# Antibody Fv variants against a nitrite reductase small subunit

The target is the assimilatory nitrite reductase [NAD(P)H] small subunit from Planctomycetia.

Target sequence: MTATVTRVQLCTLDDLPTGLGRAFEVGGRPIAVFLGREGQVFAVDGKCPHKSGPLADGMLIGEQVVCPLHAFRFDGTSGACDQESVCGIQAYATEVRDGTVFVTVPLS

Starting Fv, numbered sequentially along each chain: VH: EVQLVQSGAEVKKPGSSVKVSCKASGYKINRRYVHWVRQAPGQGLEWIGEILHLFGITNYNQKFKDRATLTVDKSTSTAYMELSSLRSEDTAVYYCARMVFVKDLNGRLVIWGQGTLVTVSS VL: DIQMTQSPSSVSASVGDRVTITCKASQGINNKLAWYQQKPGKSPKLLIYAAGNLASGVPSRFSDSGSGTDFTLTISSLQPEDFATYFCQQYGGDVWTFGGGTKVEIK

All structures and effects on binding are model predictions, and none has been measured.

## Heavy-chain R31K + D104Y

Combining R31K in CDR-H1 with D104Y in CDR-H3 is predicted to impair binding relative to the starting parent. In the parent, heavy-chain Arg31 rests against target Pro17, while heavy-chain Asp104 hydrogen-bonds to the backbone of target Asp98 and Gly99. A bulky tyrosine may not reproduce those carboxylate bonds, but the variant cannot be placed reliably, and neither mutation is isolated.

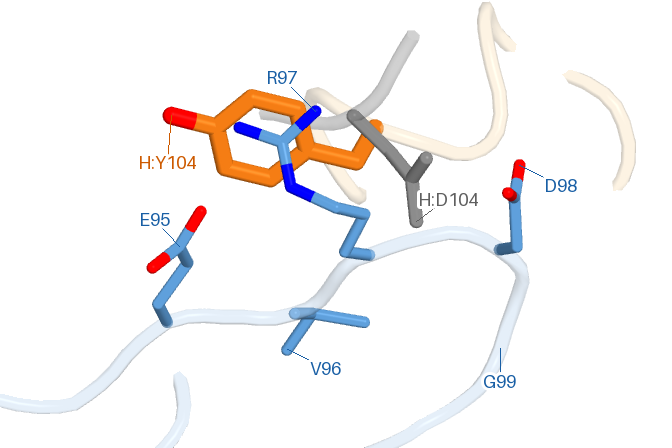
Heavy-chain D104Y beside target Glu95 to Gly99, with the old side chain gray, the new one orange and target residues blue. These views use one predicted model apiece and draw its polar contacts as dashes; only those that persist from model to model count as bonds in the text.

## Light-chain K32Y

The CDR-L1 variant K32Y ranks far lower than the parent. Light-chain Lys32 forms salt bridges with target Glu38 and Glu63. Tyrosine brings no positive charge to this acidic pair, which may explain why the variant has no well-defined binding mode.

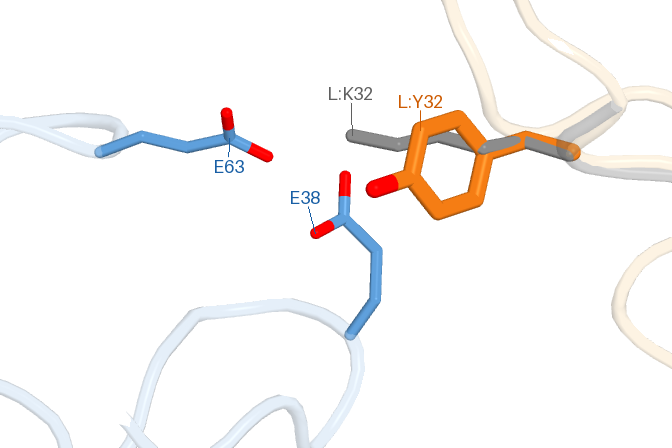
Light-chain K32Y overlaid on the parent's pose, with target Glu38 and Glu63.

## Light-chain W96E

W96E in CDR-L3 is expected to reduce affinity. Light-chain Trp96 lies against target Arg37 and Glu38. The variant's placement is uncertain, but glutamate gives up the broad indole surface and could be repelled by target Glu38.

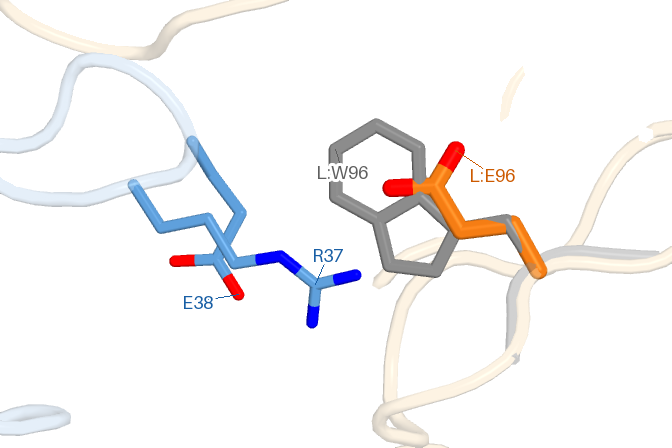
Light-chain W96E overlaid on the parent's pose, with target Arg37 and Glu38.

## Heavy-chain R31Y

With R31Y, the Fv is predicted to bind much more tightly, and this variant becomes the parent. Like arginine, heavy-chain Tyr31 contacts target Pro17 and hydrogen-bonds through its backbone to target Thr18. Heavy-chain Leu54 now reaches the same proline. The contacts change little for so large an effect; a neutral ring may simply fit against proline better than a flexible, charged side chain.

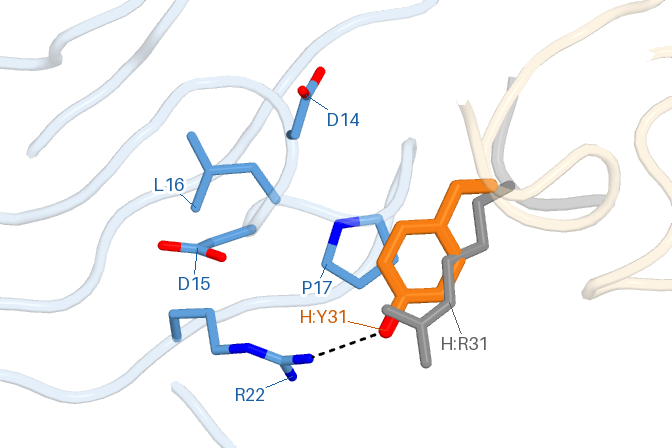
Heavy-chain R31Y with target Asp14 to Pro17 and Arg22.

## Heavy-chain K103G + L105Y

The CDR-H3 pair K103G + L105Y is predicted to impair binding severely. Heavy-chain Lys103 and Leu105 only graze target Val96, and the variant has no dependable pose, so contacts do not explain the loss. Glycine might loosen the loop, or tyrosine might crowd it.

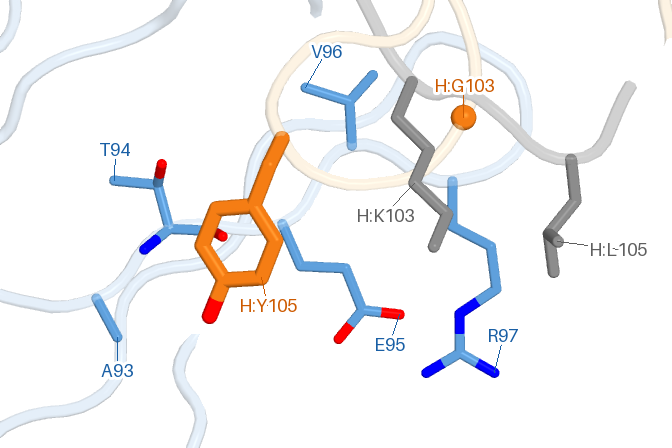
Heavy-chain K103G + L105Y overlaid on the parent's pose, with target Ala93 to Arg97.

## Heavy-chain N106K

N106K, also in CDR-H3, ranks far lower. Neither this parent's Asn106 nor the new lysine holds a stable target contact, so the effect appears indirect. Heavy-chain Phe101 loses its backbone hydrogen bond with target Glu38, and heavy-chain Val102 leaves target Gly39 and Val96. New packing by heavy-chain Phe101 and Arg108 apparently fails to compensate.

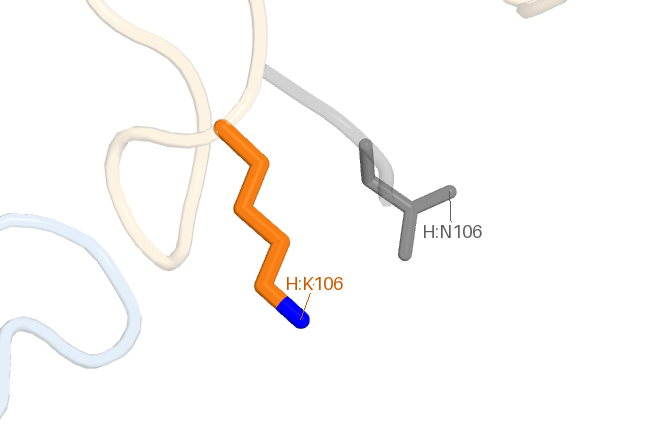
Heavy-chain N106K with the parent overlaid on the variant's pose and no target residue near enough to draw.

## Heavy-chain V100Y + L105K

Together, V100Y and L105K in CDR-H3 are expected to enhance affinity, and both pass into the new parent. Heavy-chain Val100 only brushes target Glu38 and Gly39. Tyrosine reaches further, lying against target Thr18, Leu35, Arg37 and Gly39 and hydrogen-bonding to Thr18. Heavy-chain Lys105 makes no persistent contact, and heavy-chain Leu54 releases target Pro17. Better filling of the site by tyrosine is a plausible cause, although the mutations are not tested separately.

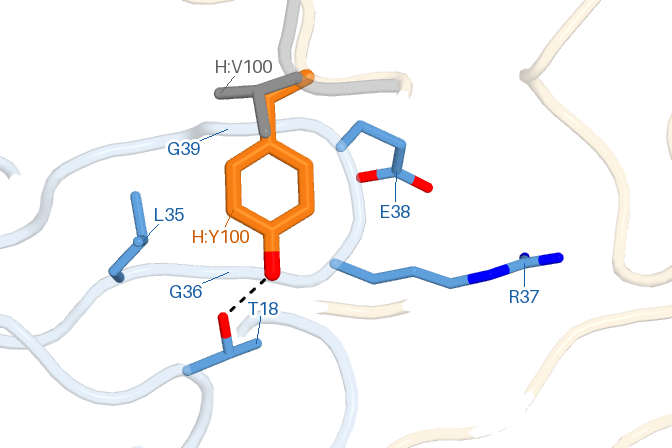
Heavy-chain V100Y with target Thr18 and Leu35 to Gly39.

## Heavy-chain R32E + Y33R

The CDR-H1 variant R32E + Y33R is predicted to bind far more weakly. Heavy-chain Arg32 hydrogen-bonds to the backbone of target Leu13 and Leu16, and heavy-chain Tyr33 sits against target Thr18 and Arg37. Glutamate cannot donate such bonds, and the new arginine would face a like charge on target Arg37. Either could contribute, but no reliable complex emerges.

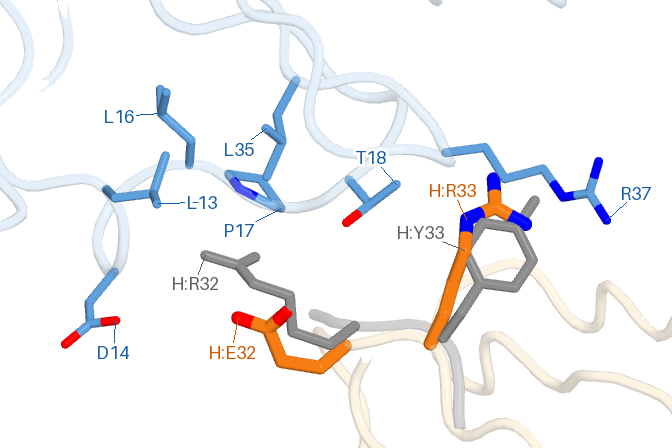
Heavy-chain R32E + Y33R overlaid on the parent's pose, with target residues including Leu13, Leu16, Thr18 and Arg37.

## Heavy-chain Y100H + V102T

Y100H + V102T is expected to reduce affinity sharply. Heavy-chain His100 keeps none of the tyrosine's stable contacts. Where heavy-chain Val102 fits against target Gly39 and Val96, the more polar threonine only skims the surface. Hydrogen bonds from heavy-chain Phe101 and Asp104 to target Glu38 and Asp98, respectively, also disappear, suggesting that the pair unseats much of CDR-H3.

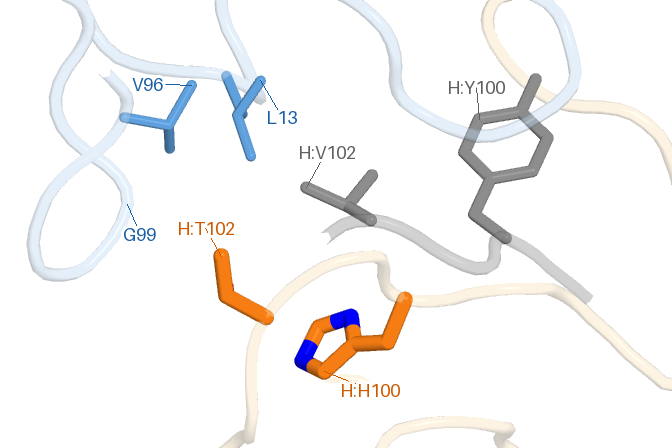
Heavy-chain Y100H + V102T with target Leu13, Val96 and Gly99, the parent overlaid on the variant's pose.

## Heavy-chain Y31H + light-chain D94N

Pairing heavy-chain Y31H with light-chain D94N in CDR-L3 is predicted to improve binding, and the variant becomes the parent. Heavy-chain His31 retains the contact with target Pro17 and the backbone bonds to Thr18, but not the parent's contact with target Leu16. Light-chain Asn94, like aspartate, bonds through its backbone to target Arg37. These contacts do not account for the gain, which cannot be assigned to either mutation.

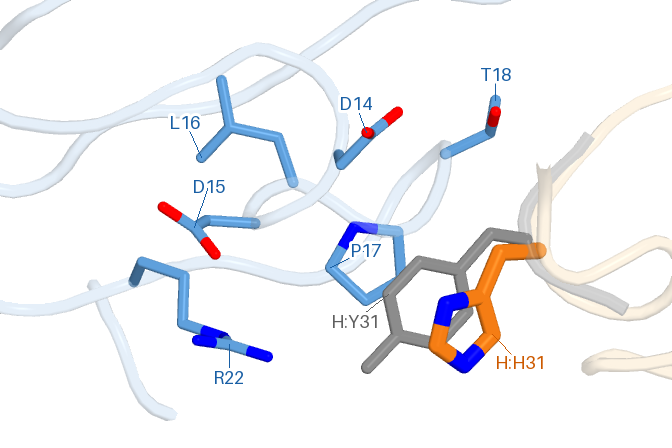
Heavy-chain Y31H with target Asp14 to Thr18 and Arg22.

## Heavy-chain H31W + Y100K

H31W + Y100K ranks far lower than its parent. The larger heavy-chain Trp31 spreads across target Asp15, Leu16 and Pro17, but heavy-chain Lys100 finds no lasting partner. The Fv shifts, and heavy-chain Phe101 loses its backbone bond with target Glu38. Losses along CDR-H3 may outweigh any benefit from the wider CDR-H1 contact.

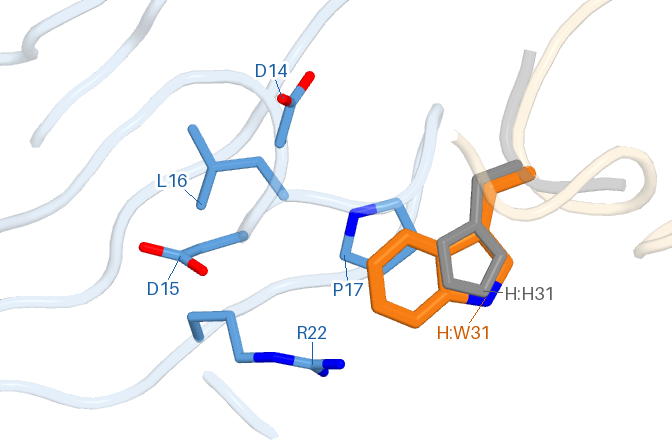
Heavy-chain H31W with target Asp14 to Pro17 and Arg22.

## Heavy-chain F55L + Y100G

Much weaker binding is predicted for F55L + Y100G. In CDR-H2, heavy-chain Leu55 preserves phenylalanine's contacts with target Gly19 and Leu20. Heavy-chain Gly100 has no side chain to reach target Thr18 or Leu35, and heavy-chain Val102 parts from target Leu13 and Val96. Removing the tyrosine is the likelier cause, though F55L may contribute.

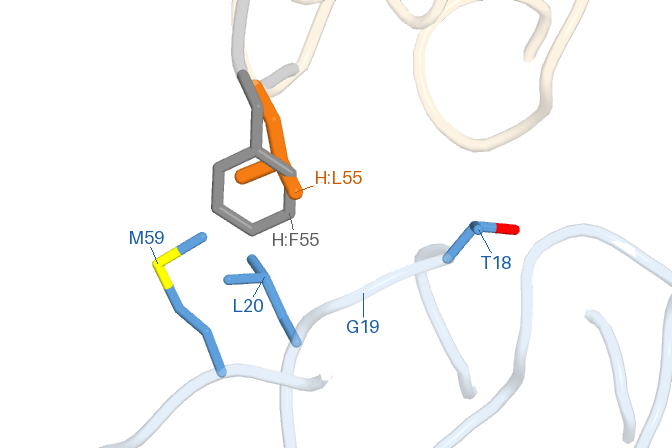
Heavy-chain F55L with target Thr18, Gly19, Leu20 and Met59.

## Heavy-chain Y33K

On its own, Y33K is predicted to impair binding greatly. It removes the ring that meets target Thr18 and Arg37, and the variant's orientation is unresolved. As with Y33R, lost packing and a positive charge near target Arg37 are both possible reasons.

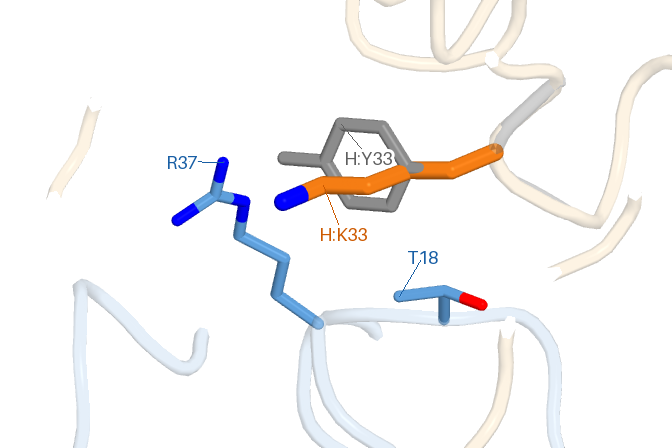
Heavy-chain Y33K overlaid on the parent's pose, with target Thr18 and Arg37.

## Light-chain K32V

K32V is expected to reduce affinity substantially. The salt bridges to target Glu38 and Glu63 vanish, the short valine scarcely reaches Glu38, and the Fv moves on the target. Since both an aromatic and an aliphatic replacement rank far lower, lysine's charge probably matters here.

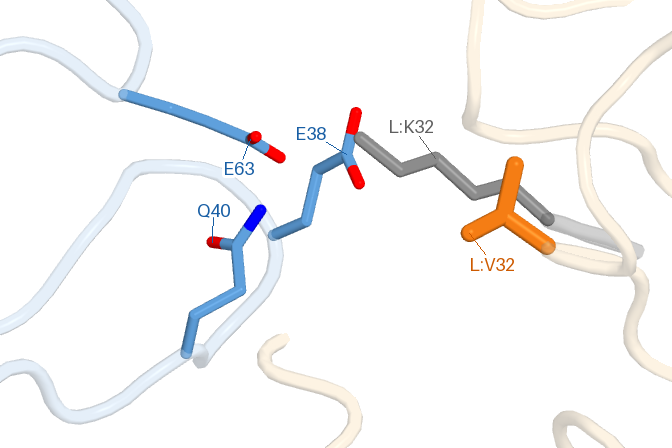
Light-chain K32V with target Glu38, Gln40 and Glu63.

## Heavy-chain R32T

The R32T variant is predicted to bind much more weakly. Threonine loses arginine's hydrogen bonds to the backbone of target Leu13 and Leu16 and makes only glancing contact with Thr18. Heavy-chain Tyr100 also trades its hold on target Thr18 for contact with Leu13. The long arginine may therefore both grip the target and help position the tyrosine.

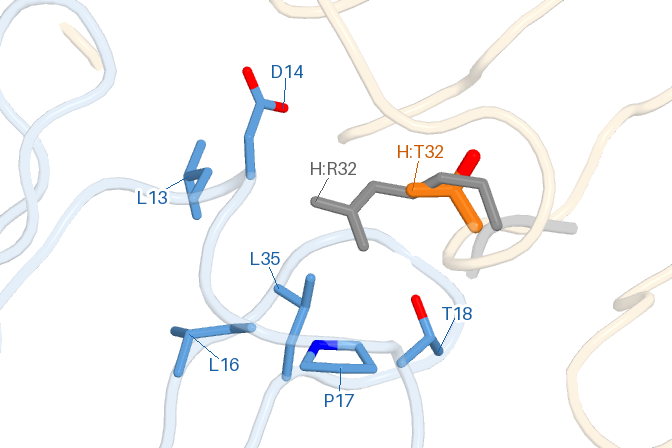
Heavy-chain R32T with target residues including Leu13, Leu16, Thr18 and Leu35.

## Heavy-chain M99H + D104R

The CDR-H3 combination M99H + D104R ranks far lower. Heavy-chain Met99 has only marginal contact with target Arg37, whereas heavy-chain Asp104 lies along target Val96 to Asp98 and bonds to the backbone of Asp98 and Gly99. Arginine would remove the like-charge pairing with target Asp98, but its side chain cannot accept hydrogen bonds from backbone amides. That trade may be unfavorable, although the pose is uncertain and M99H could also be responsible.

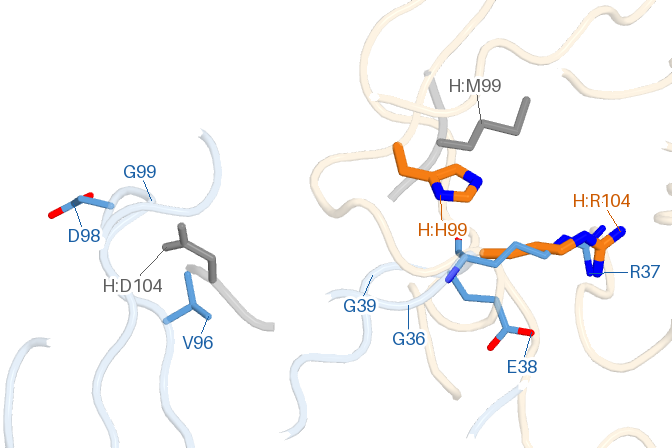
Heavy-chain M99H + D104R overlaid on the parent's pose, with target Gly36 to Gly39, Val96, Asp98 and Gly99.

## Heavy-chain R31H + V100Y + L105K + light-chain D94N

The highest-ranked design carries these four mutations relative to the starting Fv. It is predicted to bind far more tightly than the start, and its interface is modelled with confidence.

Final sequence: VH: EVQLVQSGAEVKKPGSSVKVSCKASGYKINHRYVHWVRQAPGQGLEWIGEILHLFGITNYNQKFKDRATLTVDKSTSTAYMELSSLRSEDTAVYYCARMYFVKDKNGRLVIWGQGTLVTVSS VL: DIQMTQSPSSVSASVGDRVTITCKASQGINNKLAWYQQKPGKSPKLLIYAAGNLASGVPSRFSDSGSGTDFTLTISSLQPEDFATYFCQQYGGNVWTFGGGTKVEIK

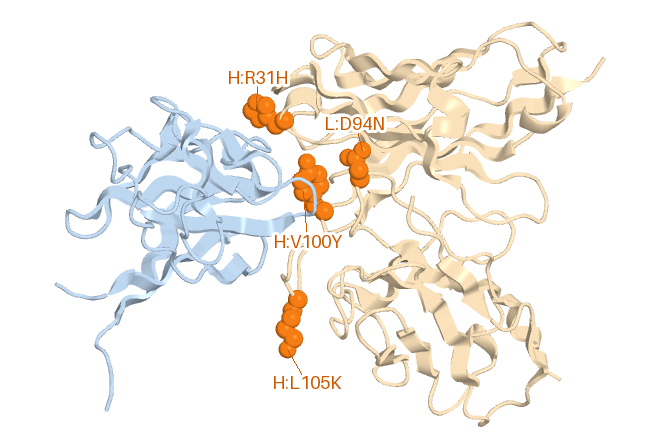
The whole final complex, with the target pale blue, the Fv pale orange and the side chains that differ from the start as orange spheres.

## What the predictions favor

Along target Leu13 to Leu20, the predictions favor a ring at heavy-chain position 31, tyrosine or histidine, against Pro17. They also favor the long hydrogen-bond donor Arg32 and the aromatic Tyr33 on the heavy chain, whose hydrophobic Leu52, Leu54 and Phe55 cover the rest of this target segment.

Around target Arg37 and Glu38, the preferred design combines complementary charge with aromatic packing. Light-chain Lys32 bridges target Glu38 and Glu63, while heavy-chain Glu50, which is never varied, pairs with target Arg37. Light-chain Tyr91 and Trp96 supply the rings.

In heavy-chain CDR-H3, the favored set is Tyr100 to span target Thr18, Leu35 and Gly39, a small hydrophobic Val102 against target Val96, and an acceptor, Asp104, for the target backbone at Asp98 and Gly99. The evidence for all three comes from paired mutations.

The predictions argue against neutralizing light-chain Lys32 or making light-chain position 96 acidic. On the heavy chain, they disfavor shortening Arg32, placing a positive charge at 33 or 106, and combinations that replace Tyr100 or Asp104. Even CDR-H3 positions with little target contact call for care, because mutations there can disturb their neighbors' contacts.